The target was glutaredoxin 2 from Caballeronia glebae.

Target sequence: MTSVSGAPFVLYGRAWCHLCGDMRAELEPIAARHGLGVEWIDIDEDPLLEARYDERVPVLTLDGVELCQYRLDARAVHAALGARRP

Starting minibinder sequence: SILLRLERELQELIRQIEAAVGSTDAALFKELSDELQILIQKMLRVATNPTIRSIIKERRREVSPAISFEALRDIGREVLIQFQKEIRLQLQ

Backbone model:
């Protein structure tokens, strides 16, 4: 299961991570404009996720496909949204 | 190599932070602190020695909006020292 809420965007992050909070804040208006949900996953709540993502967060996926790490890549996000089509 | 490239990037970032010591520019601080956070994460992806990784992870936690340019510089310098040890172990 890549998402429990069915949200197309999944953002892996952690509570103390400023980069993670920044990416979330930048993504939310873009996702809202396209009518898409964003699921926030705190990797520190699951040892397997922590082991996989510790050095990688923040990581953003859309429909299970990784789009960017560390900083929001607006070009990658918009390209993925364009390809997503109904 | 990726190790030598990351070392060079951190040396340059430390020079930029040092040049900013004494500044009151909050946007500049955020830019430099974000860059250090990213570089630390990239270094941790390639570092394998558990002691070196542990020290770098402790420094990673200390990077925050509440510290000074001087503290940011000092964190960068300690991470550089530890990563240079990692380079010696991997590339001998």
């Amino acid at each position: 299961m890549t998402s429990v809420s069915g949200a197309p965007f999944v953002l892996y992050g952690r509570a103390w991570c400023h980069l993670c909070g920044d990416m979330r804040a930048e993504l939310e208006p873009i996702a809202a404009r396209h009518g898409l949900g964003v699921e926030w996953i705190d990797i520190d709540e699951d040892p397997l996720l922590e082991a996989r993502y510790d050095e990688r967060v923040p990581v953003l996926t859309l429909d299970g496909v990784e789009l960017c790490q560390y900083r929001l890549d607006a070009r990658a996000v918009h390209a993925a949204l364009g390809a997503r089509r109904p | 190599s990726i190790l030598l490239r990351l070392e060079r990037e951190l040396q340059e970032l430390i020079r930029q932070i040092e040049a900013a010591v004494g500044s009151t520019d909050a946007a500049l601080f955020k830019e430099l602190s974000d860059e250090l956070q990213i570089l630390i994460q990239k270094m941790l992806r390639v570092a394998t020695n558990p002691t070196i990784r542990s020290i770098i992870k402790e420094r990673r936690r200390e990077v925050s909006p509440a510290i000074s340019f001087e503290a940011l510089r000092d964190i960068g310098r300690e991470v550089l020292i530890q990563f240079q040890k990692e380079i010696r172990l991997q590339l001998q």

All structures and binding outcomes described here were computed, not measured.

Round 1 tested K57Y in binder helix 3, where Lys57 formed a salt bridge with target Asp54. The prediction was a large regression from the starting design. No reliable pose emerged, possibly because neutral tyrosine could not replace the charge pairing.

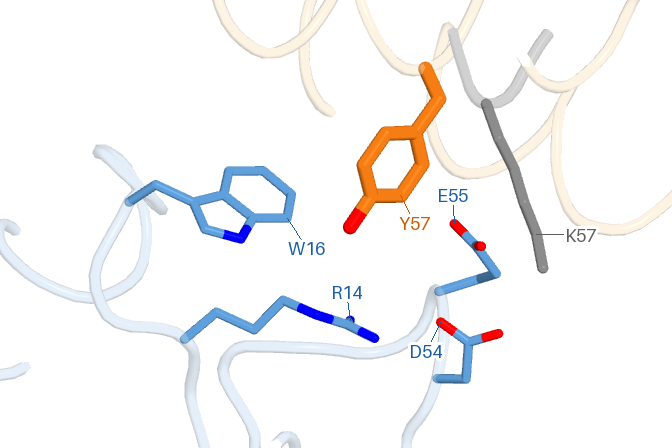
K57Y near target Asp54 and Glu55, with the old side chain gray, the new one orange and target residues blue. The close-ups each come from a single predicted structure, whose polar contacts are dashed; the discussion ignores those that don't recur across predictions.

Round 2 introduced R60Q in helix 3. Binder Arg60 lay against target Trp16, near the like-charged Arg14, and held Asp54 through a salt bridge and a backbone hydrogen bond. The substitution was predicted to be strongly affinity-reducing. The binder could not be placed with confidence, perhaps because glutamine lacked arginine's charge and reach.

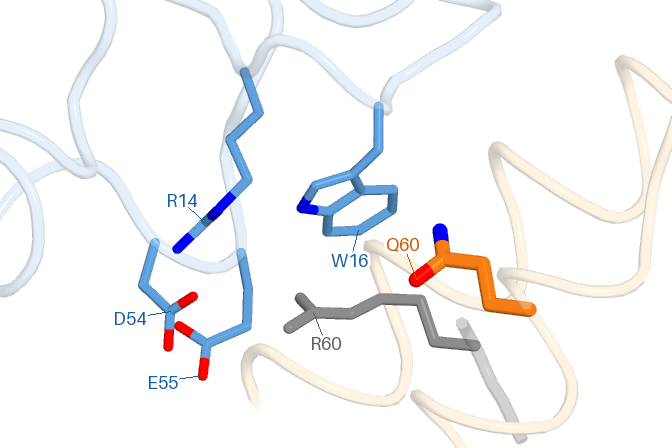
R60Q near target Arg14, Trp16 and Asp54.

In round 3, K30R altered a helix 2 lysine that paired with target Asp22. This binder was predicted to underperform the starting design by a wide margin. Arg30 kept the salt bridge and rested against Asp22, while binder Gln41 lost its hydrogen bond to the target Asp54 backbone. The local contacts did not explain so large a decline.

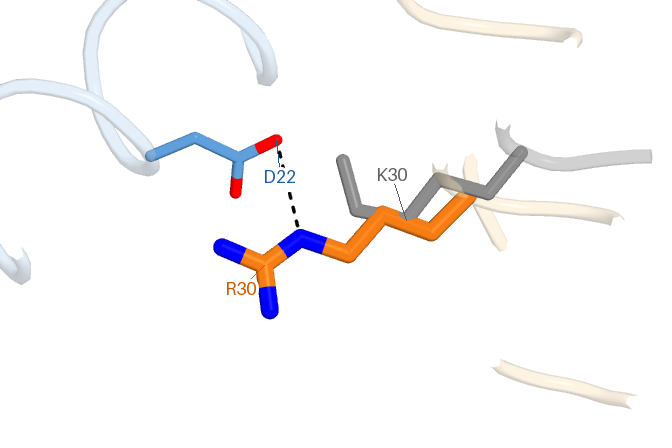
K30R beside target Asp22.

Round 4 tested I38Y in helix 2, where Ile38 nestled against target Leu19, Tyr70 and Arg71. The modelled I38Y form performed far worse than the starting design. Its pose was uncertain, and the larger ring may not have fitted among these side chains.

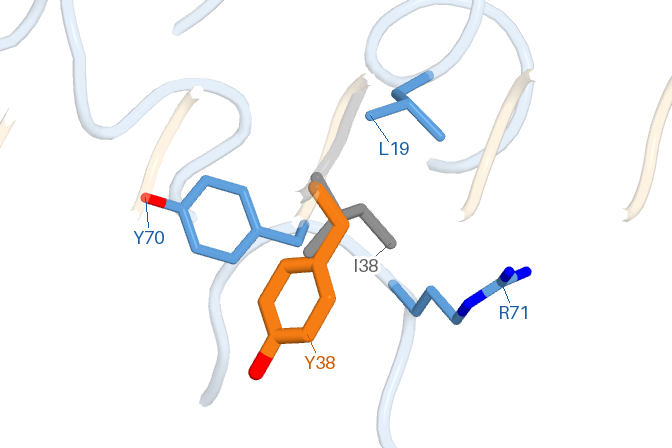
I38Y laid onto the earlier pose, with target Leu19, Tyr70 and Arg71.

Round 5 made P50T at a helix 3 position with no persistent target contact. The prediction was an improvement on the starting design, and the substitution was kept. Thr50 had no steady partner on the target either, so any benefit was presumably indirect, perhaps through the geometry of the helix.

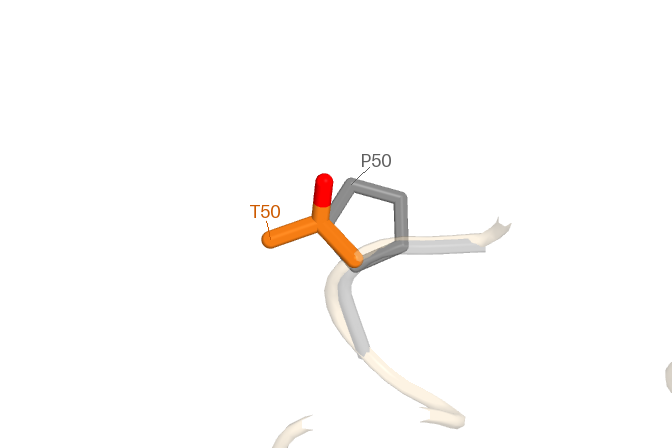
P50T, with no target residue close enough to be drawn.

In round 6, R60K replaced the binder arginine that engaged target Trp16 and Asp54. Relative to the best design so far, it was computed to be strongly affinity-reducing. No dependable pose was found. Since lysine retained the charge, arginine's flat, hydrogen-bonding guanidinium group probably mattered too.

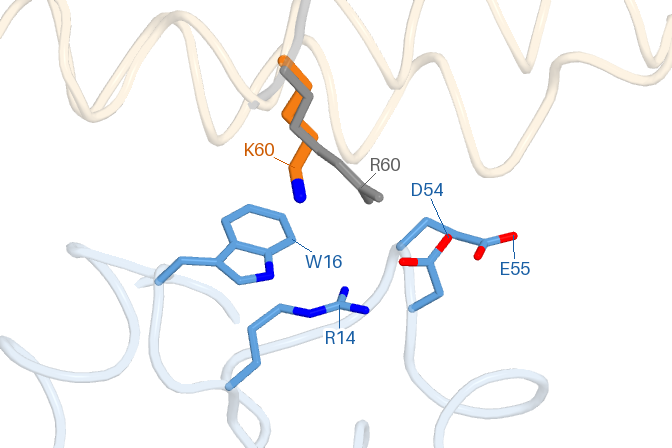
R60K laid onto the earlier pose, with target Arg14, Trp16 and Asp54.

Round 7 tested R45N in helix 2. Binder Arg45 leaned on target Glu55, sat near the like-charged Arg56 and, in the starting design, hydrogen-bonded to Gln69 and Tyr70. The variant was predicted to fall far short of the best design so far. Its placement was unresolved; short, polar asparagine may have been poorly suited to lying against Glu55.

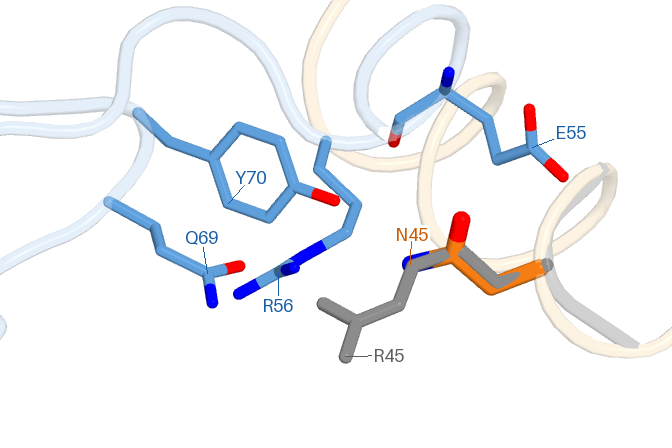
R45N laid onto the earlier pose, with target Glu55, Arg56, Gln69 and Tyr70.

Round 8 returned with R60M to the binder arginine spanning target Trp16 and Asp54. The modelled form performed far worse than the best design so far. Met60 only grazed Trp16 and no longer held Asp54. Binder Gln41 exchanged its backbone partner Asp54 for target Arg56, binder Lys57 gained a salt bridge to target Glu55, and binder Arg45 lost its bond to target Gln69. Together, the three replacements suggested that position 60 needed arginine's combination of charge, shape and hydrogen bonding.

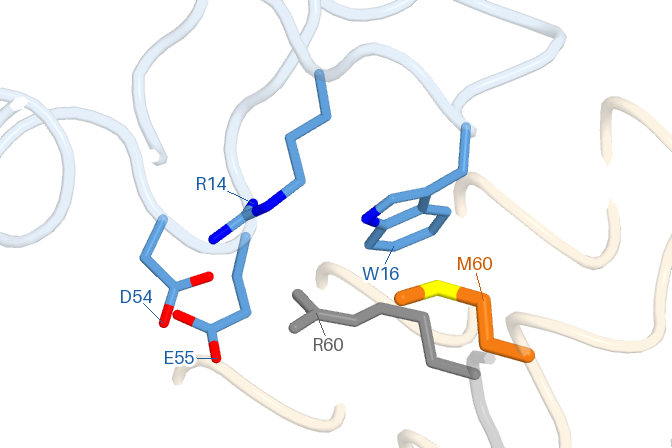
R60M near target Arg14, Trp16 and Asp54.

Round 9 introduced Q37F in helix 2, where Gln37 touched target Leu19. The prediction was an improvement on the best design so far, and Q37F joined P50T. Phe37 retained Leu19 and also reached target Trp16 and Cys17, a largely nonpolar patch that probably suited an aromatic ring better than an amide.

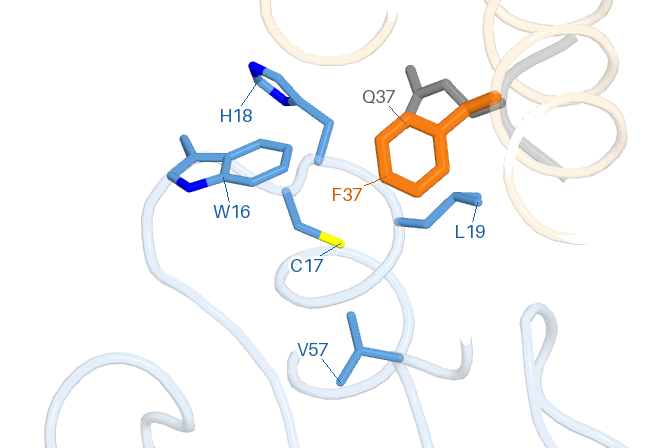
Q37F with target Trp16, Cys17, His18, Leu19 and Val57.

Round 10 tested R53H in helix 3. Binder Arg53, originally salt-bridged to target Glu55, now only brushed it. The substitution was predicted to reduce affinity sharply relative to the best design so far. No credible pose resulted, which the loss of so faint a contact did not readily explain.

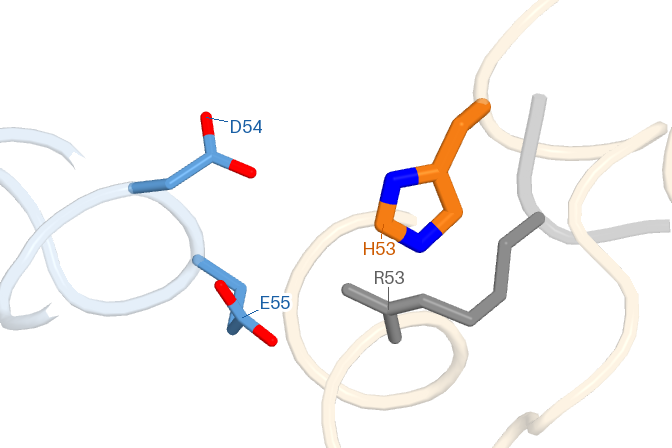
R53H laid onto the earlier pose, with target Asp54 and Glu55.

In round 11, R53E reversed the charge of the same binder residue at the edge of target Glu55. This binder was expected to underperform the best design so far severely. Its pose was also uncertain. Both replacements removed a full positive charge, so Arg53 may have supplied longer-range attraction to the target's acidic Asp54 and Glu55.

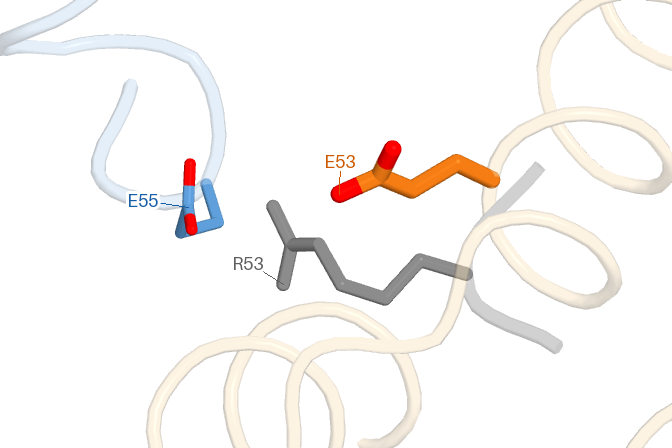
R53E laid onto the earlier pose, with target Glu55.

Round 12 made E35M in helix 2, where Glu35's initial salt bridge with target Arg71 had dwindled to a marginal contact. The modelled form performed about on a par with the best design so far and was not kept. Met35 likewise only skimmed Arg71, suggesting that this position contributed little by then.

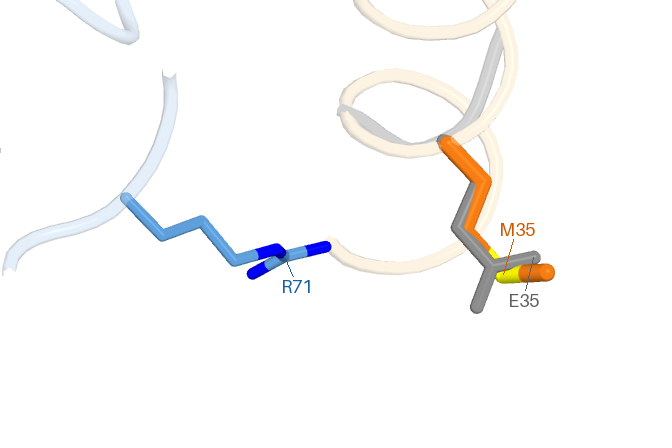
E35M beside target Arg71.

Round 13 tested S33K in helix 2, where Ser33 had no lasting target contact. The prediction was an improvement on the best design so far, and S33K was carried forward. Lys33 lay against target His18, which also gained a hydrogen bond from binder Asp34 and contact with binder Phe37. In the binder loop, Ser64 gained a hydrogen bond to the target Trp16 backbone, while Pro65 lost touch with His18. The longer side chain probably helped the interface settle around this histidine.

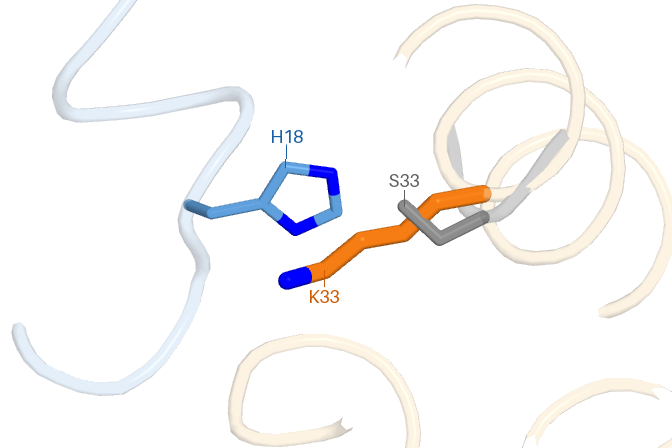
S33K beside target His18.

In round 14, R61K changed a helix 3 arginine resting on target Trp16. It was computed to be roughly affinity-neutral against the best design so far and was not adopted. Lys61 preserved the contact, so either long side chain apparently served against the indole ring.

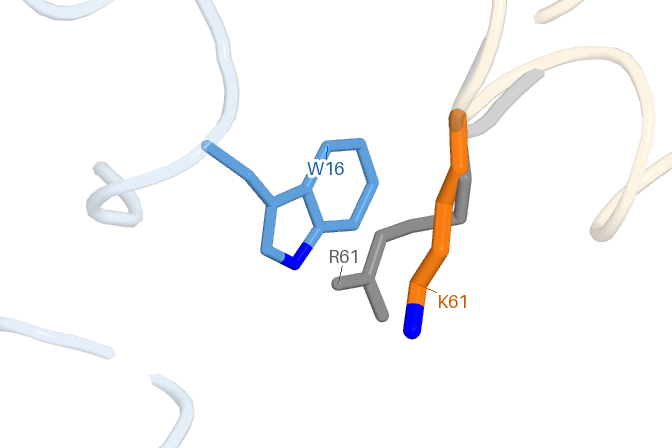
R61K beside target Trp16.

Round 15 introduced D34E in helix 2. Binder Asp34 hydrogen-bonded to target His18, touched Leu19 and formed a salt bridge with Arg71, despite the nearby negative Asp22. The variant was predicted to underperform the best design so far. Glu34 kept the other interactions and pressed against Arg71, and binder Arg53 regained its bridge to target Glu55, but the His18 bond disappeared. The extra methylene probably moved the carboxylate out of position for that bond.

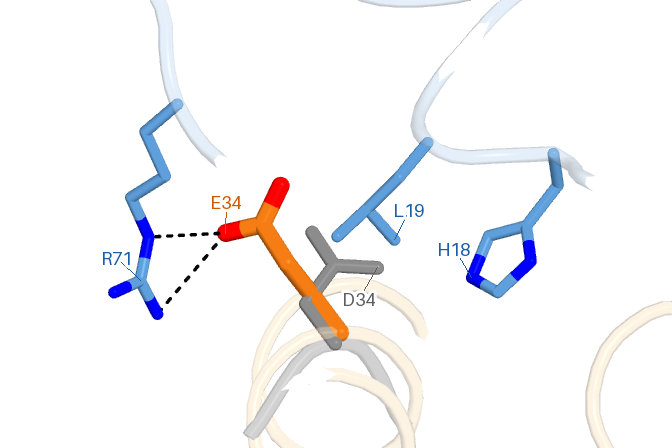
D34E with target His18, Leu19 and Arg71.

Round 16 tested R45V at the binder arginine that still contacted target Glu55 and Gln69 near Arg56. The modelled form performed about as well as the best design so far and was not retained. Val45 touched only Glu55. Nonpolar contact there, with relief from repulsion by Arg56, may have offset the lost hydrogen bond in a way asparagine could not, although the two were tested in different backgrounds.

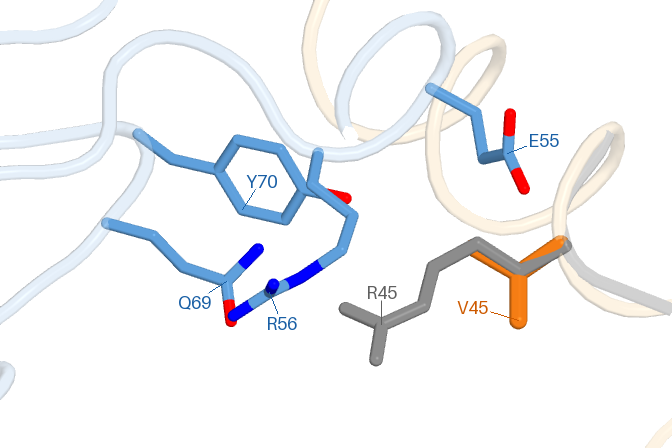
R45V with target Glu55, Arg56, Gln69 and Tyr70.

Round 17 made Q41I in helix 2. Binder Gln41 hydrogen-bonded to the target backbone at Asp54 and Val57 and lay against Glu55 and Tyr70. The prediction was a large regression from the best design so far. Ile41 kept only Tyr70. Binder Arg53 and Lys57 gained salt bridges to target Glu55, but binder Asp34 lost its bridge to target Arg71, and binder Arg45 lost its hold on target Glu55 and Gln69. The glutamine amide had probably kept the helix aligned through bonds that isoleucine could not form.

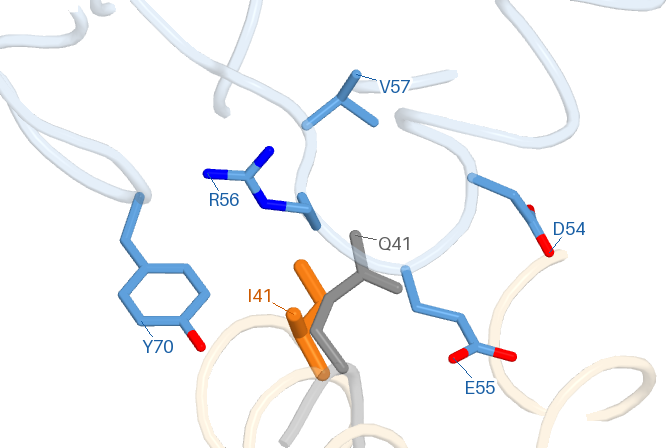
Q41I with target Asp54, Glu55, Val57 and Tyr70.

The best design overall came from round 13 and combined P50T, Q37F and S33K. It had a confidently modelled interface and was predicted to bind far better than the starting design.

Final sequence: SILLRLERELQELIRQIEAAVGSTDAALFKELKDELFILIQKMLRVATNTTIRSIIKERRREVSPAISFEALRDIGREVLIQFQKEIRLQLQ

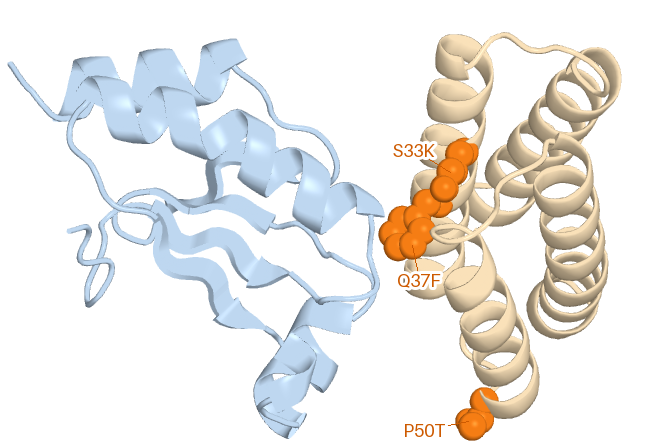
The final complex, with the target pale blue, the binder pale orange and side chains that differ from the start as orange spheres.

Against this target, the predictions favored a binder whose helix 2 offered aromatic Phe37 to the target's Trp16 to Leu19 stretch, long Lys33 and short, acidic Asp34 to His18, compact Ile38 to Leu19 and Tyr70, and the Gln41 amide to the Asp54 and Val57 backbone. Lysine was preferred to arginine at binder position 30, opposite target Asp22. In binder helix 3, they favored Arg60 across target Trp16 and Asp54, positive residues at 53 and 57 near the target's acidic pair, and threonine over proline at 50. The binder tolerated Met35, Val45 and Lys61 without predicted gain. The predictions argued against replacing binder Arg60 even with lysine, removing the charge at 53 or 57, enlarging residue 34 or 38, making position 41 nonpolar, or placing asparagine at 45.